# Side-chain replacements in a minibinder against dTDP-4-dehydrorhamnose 3,5-epimerase

The starting design was a 71-residue minibinder with three helices, modelled against dTDP-4-dehydrorhamnose 3,5-epimerase from Alphaproteobacteria. All structures and binding outcomes described here were computed, not measured.

Target sequence: MIFEALEIDGAYKITPNKLGDSRGAFARVFCMEEFQQYNLEVRWVQMNTSINATKGTIRGLHYQRPPYAETKLVRCVRGKVFDVFVDLRKDSPSYGAVCTVELDSAALEMVYIPKGCAHGFQTLTDDVEMHYCHSAFYKPDHEAGVNIKDPKLAIKWPLPFSVLSDKDQNHPIFETTEPITL

Starting design: MSDKEELDQTKTRAEGAKLLDAGKTDEAKKKSEDFTKKFKKKYGKEMKAEFEWKAFVQQYKKIRARKARKQ

Predicted starting complex, target first:
């Protein structure tokens, strides 16, 4: 796998090595030994999928508060997304940084997002499926979000917003979000 | 990886970034190497010192390039 360092400390874009023949392709999408070489999380306690029918759909920006902060490994398995995450870690050299990555399912592209980042995306095609590996269990009482229209983060969403939840419309802005201490 | 392990890594990288900003590359490298030894003693886990330093420098350059574009 190819691990490309991103603008947020401990975050990587990960591209599997795709092996093709006349039947299609085979790719390893997780390898404990390769992740351990980068000192990354290798223990996933939950895996989720999201199905997104409509181009321009927004989800995020989501995180869980300590002690249920989570690392995510996120892959686009169908379609294409504009993936976004923000560093909320008080002690981070990249605190308040916004990282944006296009994830194309054809290239099997995925992103590794360390604990203490808020994560979201906009779908760039219809019929997007996203796969998530989580290092922590879902804890509704500790879930939180950062507003997708935050003026300081100034995320340049590539499409008009077609579908988003009331919850995702009403997250607090970055300036009023408490920095995460792990 | 525990929250404490991840916090220790993050703080060490933040300190290394300050040293690199000051042009103290050898001190930053030594801090990274010392950290991997202390990490093993504290948590009983190996860290790849060579990979840790390379990954950190790669990320440091991207973080600074992003900050420069905002100025």
């Amino acid at each position: 796998m190819i691990f490309e360092a991103l603008e947020i400390d401990g975050a990587y874009k990960i591209t599997p090595n795709k092996l093709g023949d006349s039947r299609g392709a085979f790719a390893r999408v997780f390898c404990m030994e390769e992740f351990q070489q980068y000192n990354l999380e290798v223990r996933w306690v939950q895996m989720n999928t999201s199905i997104n029918a409509t181009k321009g759909t927004i989800r995020g920006l989501h995180y869980q508060r300590p002690p249920y902060a989570e690392t995510k490994l996120v892959r686009c398995v169908r379609g294409k997304v504009f993936d976004v995450f923000v560093d909320l870690r008080k002690d981070s050299p990249s605190y308040g940084a916004v990282c944006t990555v296009e994830l194309d399912s054809a290239a099997l592209e995925m992103v590794y997002i360390p604990k203490g980042c808020a994560h979201g995306f906009q779908t760039l095609t219809d019929d997007v499926e996203m796969h998530y590996c989580h290092s922590a269990f879902y804890k509704p009482d500790h879930e939180a979000g950062v507003n997708i229209k935050d003026p300081k983060l100034a995320i340049k969403w590539p499409l008009p917003f077609s579908v988003l939840s009331d919850k995702d419309q009403n997250h607090p802005i970055f300036e009023t979000t408490e920095p995460i201490t792990l | 990886m525990s929250d404490k392990e991840e916090l220790d890594q993050t703080k060490t990288r933040a300190e290394g970034a300050k040293l690199l900003d000051a042009g103290k590359t050898d001190e930053a490298k030594k801090k990274s190497e010392d950290f991997t030894k202390k990490f093993k003693k504290k948590y009983g886990k190996e860290m790849k010192a060579e990979f840790e330093w390379k990954a950190f420098v790669q990320q440091y350059k991207k973080i600074r390039a992003r900050k420069a574009r905002k100025q």

The binder lay across a surface made largely of loops. Its first helix reached target D9, D91–P93, K115 and L182. Its third helix ran along target A5–A11 and also met Q37 and N39. Each step altered the working design, meaning the best obtained up to that point.

## A17→R

Binder A17, in helix 1, only grazed target P93. With arginine there, predicted affinity fell. No reliable pose emerged to explain why, and alanine was retained.

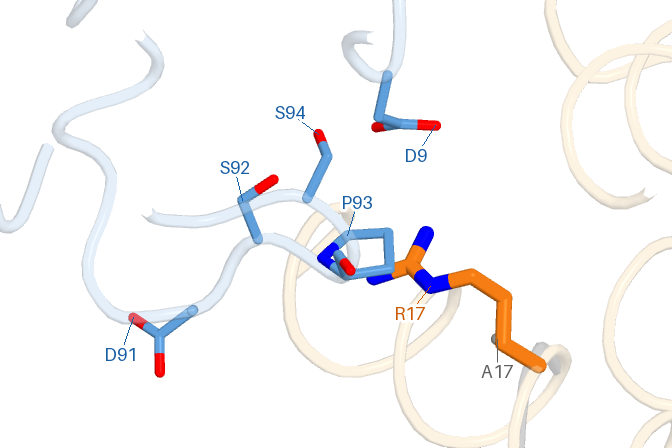
A17→R overlaid on the earlier pose near target D9 and P93, with the old side chain gray, the new one orange and target residues blue. Dashes in these pictures mark polar contacts in a single prediction; a bond that most other predictions lack is treated as absent in the text.

## E52→M

Binder E52, in helix 3, hydrogen-bonded to target N39. Methionine was computed to be strongly unfavorable and was discarded. The model could not place this variant with confidence, although losing a polar partner for N39 may have contributed.

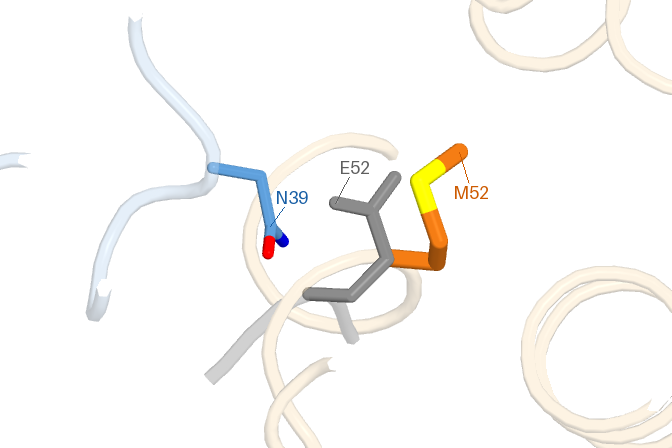
E52→M overlaid on the earlier pose beside target N39.

## L7→Q

Binder L7, in helix 1, rested against target D91 and L182. Glutamine improved predicted binding and entered the working design. Q7 stayed against L182 and added a hydrogen bond to its backbone, suggesting that an amide suited this partly polar spot. The gain came despite binder Q58 and K67 losing contacts with target A5 and P93.

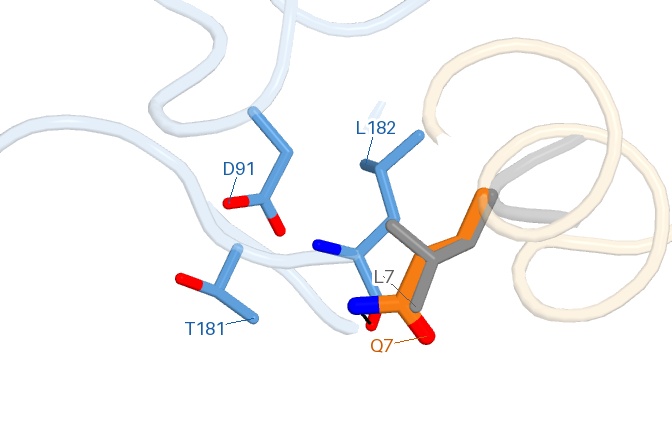
L7→Q with target D91, T181 and L182.

## Q9→F, A14→N, Q58→M and Q59→F

Binder Q9 and Q58 lightly brushed target N39 and A5, respectively, and binder A14 lay against target P93. Binder Q59 hydrogen-bonded to the backbone of target L6, G10 and A11. Together, the four replacements left the design less likely to bind, by the model, and were dropped.

Binder F9 and M58 made fuller contact with N39 and A5, while N14 bonded to the backbone of target D91. Binder F59 spread over target E7–D9, P93 and S94, without the glutamine's hydrogen bonds. The added packing apparently did not suffice, but no single replacement could be blamed.

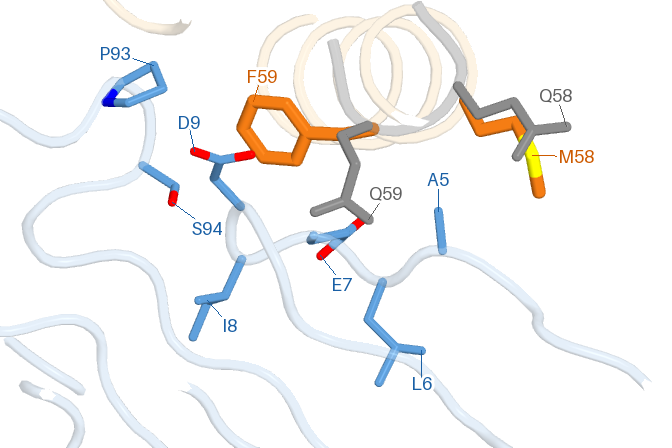
Q59→F and Q58→M with target A5–D9, P93 and S94.

## Q59→V

Binder Q59, in helix 3, lay against target A5, D9 and G10 as well as bonding to the nearby backbone. Valine sharply reduced predicted binding, yielded no dependable pose and was rejected. Branching close to the backbone may have fitted poorly against the target loop or weakened the helix.

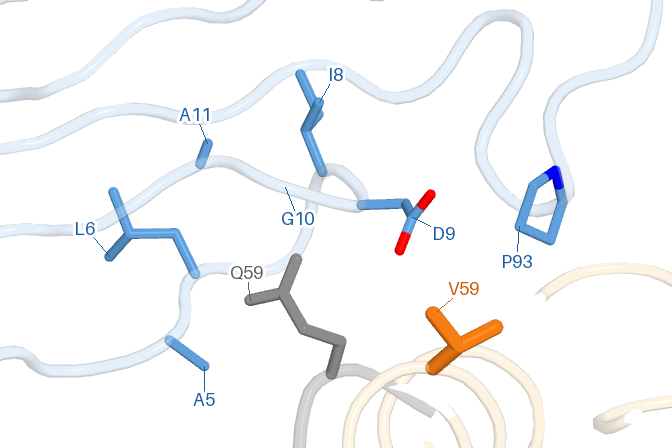
Q59→V with target A5, L6 and I8–A11.

## K48→N

Binder K48, in the loop before helix 3, had no persistent contact with the target. Asparagine was predicted to destabilize the complex greatly, so lysine stayed. The variant's placement was uncertain, and the contacts offered no explanation.

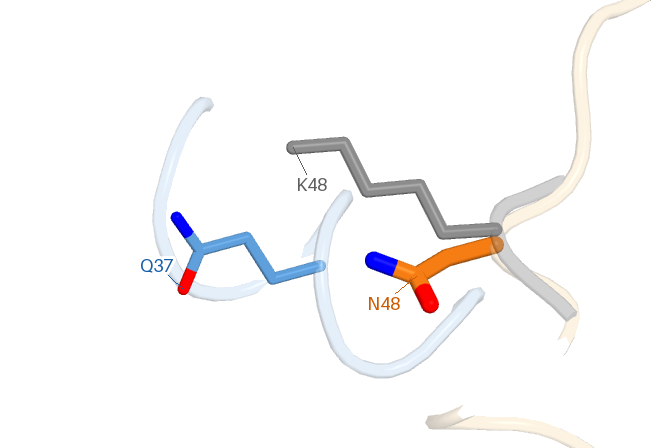
K48→N overlaid on the earlier pose near target Q37.

## R13→H, M47→E, K62→W and I63→T

Binder R13 formed a salt bridge with target D9, and binder M47 leaned on target N39. In helix 3, K62 lay along target A5–E7 and I63 covered target D9, P93 and S94. Predicted affinity fell steeply with the four replacements, and none was kept.

No convincing pose was found. Removing two positive charges and adding a negative one probably suited this acidic site badly, though the individual effects could not be separated.

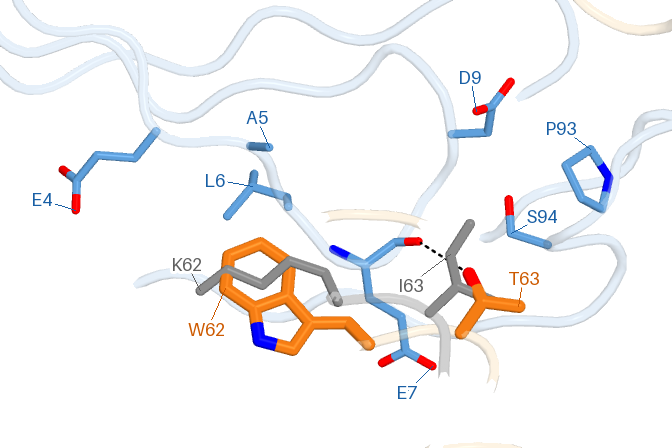
K62→W and I63→T with target E4–E7, D9, P93 and S94.

## E6→Y, A17→R, K38→E and F51→L

Binder E6 touched target K115 but sat near the like charge of target E41. Binder A17 grazed target P93, F51 rested on target Q37, and K38, in helix 2, had no lasting contact. This combination was computed to be highly favorable and became the working design.

Binder Y6 lay against target K115 and L182, R17 formed a salt bridge with target D9 and contacted P93, and L51 met target Q37 and Y38. Binder E38 remained off the interface. Binder Q9 and K48 gained hydrogen bonds to the backbone of target N39 and Q37, respectively, while Q7 lost its bond to L182.

Relief of charge repulsion and the extra salt bridge plausibly helped, but this step could not apportion credit. Since A17→R alone had lowered predicted affinity, its value seemed to depend on the accompanying replacements.

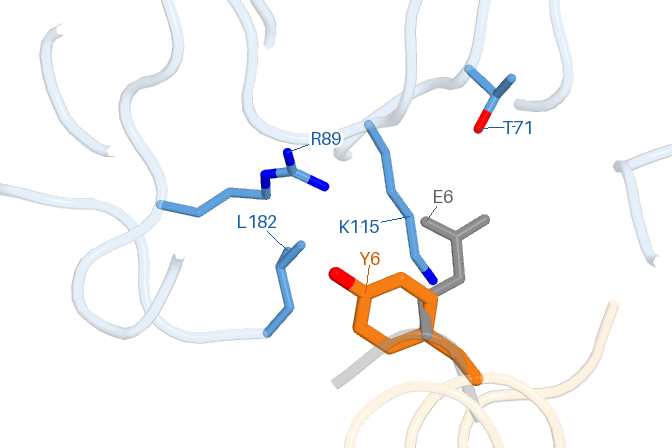
E6→Y with target T71, R89, K115 and L182.

## E46→N

Binder E46, a loop residue, made only glancing contact with target Q36 and Q37. With asparagine the design was much less likely to bind, by the model, and glutamate was retained. N46 touched the same residues just as lightly, so local contacts did not explain the result. Hydrogen bonds lost by binder Q9 and Q59 hinted at a wider shift.

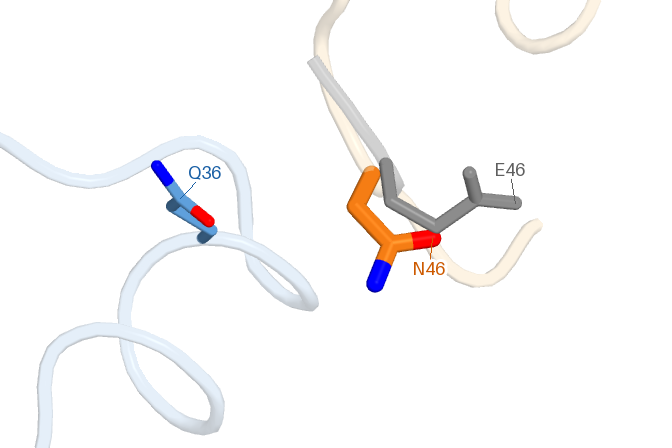
E46→N beside target Q36.

## Y6→E

Binder Y6 lay against target K115 and L182. Restoring the original glutamate reduced predicted binding, so tyrosine stayed. E6 scarcely reached target N39 and K115, and it no longer met L182. This reversal isolated a contribution from tyrosine, probably because its ring could cover the nonpolar parts of lysine and leucine without bringing negative charge near target E41.

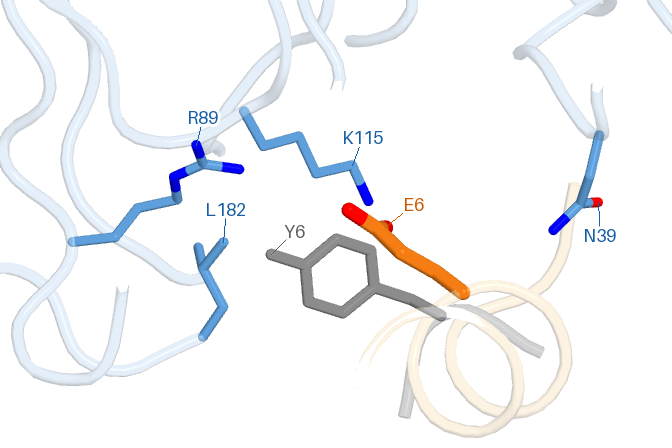
Y6→E with target N39, R89, K115 and L182.

## R17→E

Binder R17 paired with target D9 and rested on P93. Predicted affinity dropped sharply with glutamate, which was not adopted. E17 had no salt bridge and only skimmed P93. Repulsion from D9 was a likely cause, so this result may have reflected the cost of an acid as well as the value of arginine in this design.

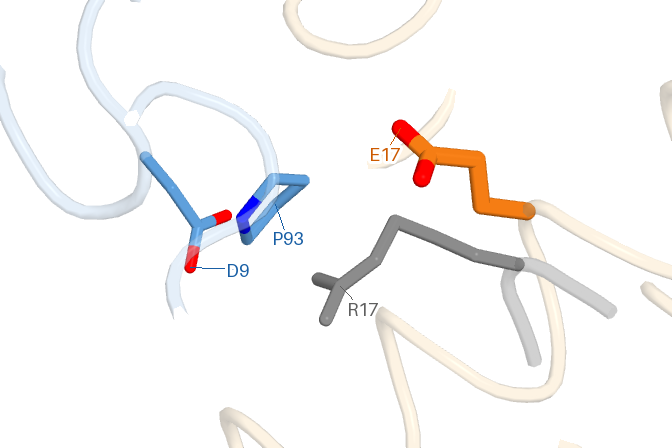
R17→E with target D9 and P93.

## I63→V

Binder I63 spanned target E7, D9, P93 and S94. Valine was predicted to destabilize the complex and was set aside. V63 reached only P93, and neighboring binder K62 lost a salt bridge with target E4. Being one carbon shorter, valine apparently could not bridge the two target loops.

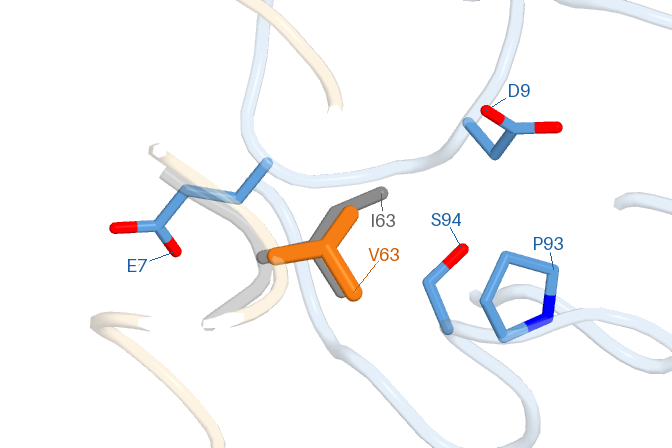
I63→V with target E7, D9, P93 and S94.

## L51→D

Binder L51, in helix 3, sat against target Q37 and Y38. Aspartate was computed to be very unfavorable, and leucine remained. D51 contacted only Y38, and the backbone hydrogen bond between binder K48 and target Q37 disappeared. A short, charged side chain was probably costly to bury against this helical patch.

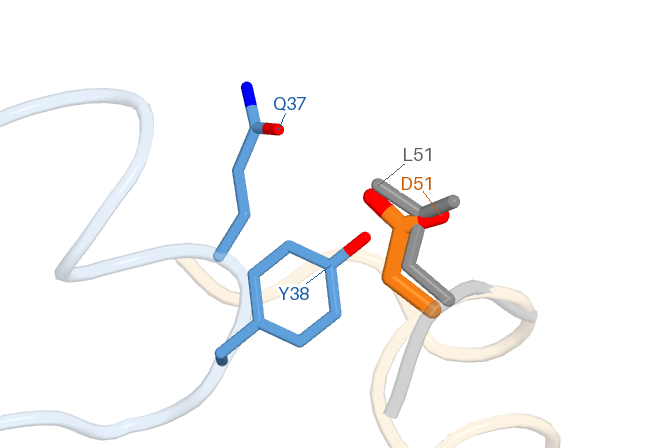
L51→D with target Q37 and Y38.

## Q9→Y, R17→L, M47→K and R69→K

Binder Q9 and M47 both contacted target N39, with Q9 bonding to its backbone. Binder R17 and R69 formed salt bridges with target D9 and E7, respectively. The four replacements greatly reduced predicted binding and were discarded. Leucine could not have kept the bridge to D9, but without a trustworthy pose or separate variants, the cause remained open.

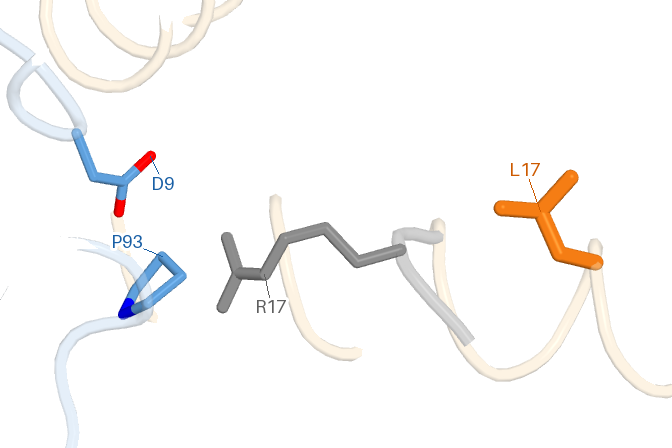
R17→L overlaid on the earlier pose with target D9 and P93.

## D3→G, K48→R, L51→F and K67→I

Binder D3 formed a salt bridge with target K115, and binder K67 hydrogen-bonded to the backbone of target P93. Binder K48 and L51 both met target Q37, with L51 also touching Y38. The resulting design was far less likely to bind, by the model, and was not carried forward.

Its pose was unresolved. Losing the polar side chains at positions 3 and 67 may have mattered, but the effect belonged to the group as a whole.

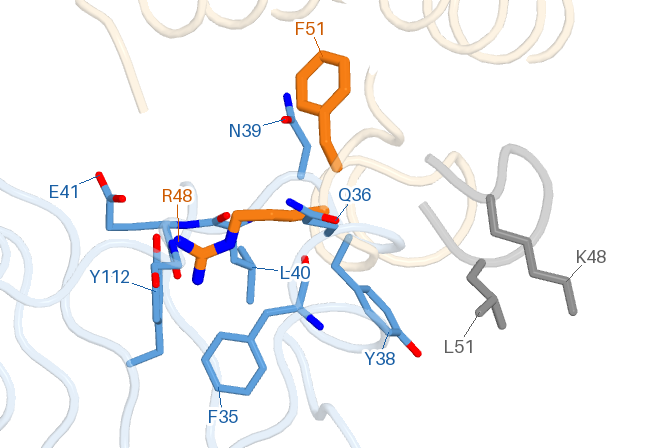
K48→R and L51→F overlaid on the earlier pose near target Q36 and Y38–E41.

## Q59→G

Binder Q59 now hydrogen-bonded to the backbone of target L6, I8, G10 and A11. With glycine, predicted binding was essentially unchanged, and the working design kept glutamine. G59 made only faint contact with target A5 and L6, so those hydrogen bonds seemed to bring little net benefit. Valine's poor showing, albeit in an earlier design, was therefore more plausibly a matter of shape than of lost bonds.

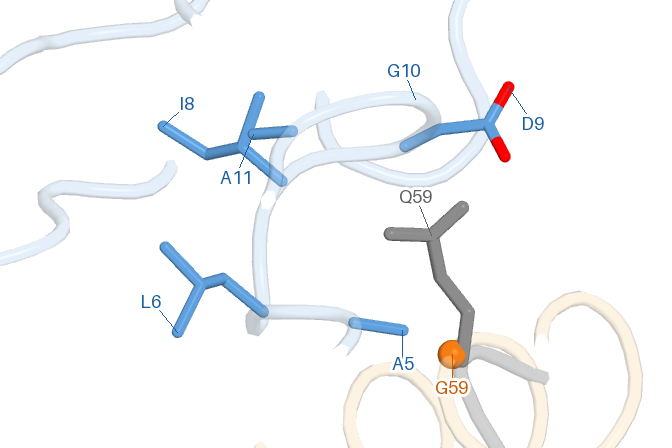
Q59→G with target A5, L6 and I8–A11.

## The resulting design

The best design carried E6→Y, L7→Q, A17→R, K38→E and F51→L. Its predicted affinity was far above that of the starting design, and its interface was modelled with confidence.

Final design: MSDKEYQDQTKTRAEGRKLLDAGKTDEAKKKSEDFTKEFKKKYGKEMKAELEWKAFVQQYKKIRARKARKQ

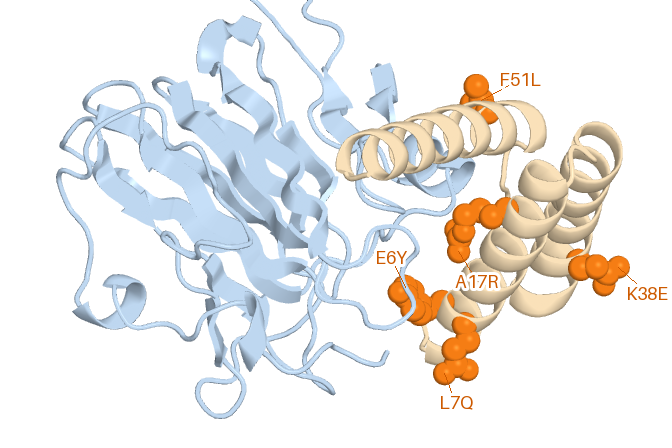
The whole final complex, with the target pale blue, the binder pale orange and side chains differing from the start as orange spheres.

## What the predictions favored

The predictions favored positive side chains facing the target's acidic stretch: binder R13 and R17 at D9, K62 at E4, and R66 and R69 at E7. Of these, only position 17 was varied alone, and arginine there was favored only after other replacements accompanied it. Packing was best served by tyrosine at binder position 6 against target K115 and L182, leucine at 51 against Q37 and Y38, and isoleucine at 63 across the D9 and P93 loops. Glutamine was preferred to leucine at binder position 7, although its hydrogen bond did not persist.

The model disfavored acids at binder positions 6, 17 and 51, valine at 59 or 63, methionine at 52, and asparagine at loop positions 46 and 48. Contacts alone were an imperfect guide, since the well-connected binder Q59 could give way to glycine at little predicted cost, while loop residues with almost no contact were sensitive to replacement.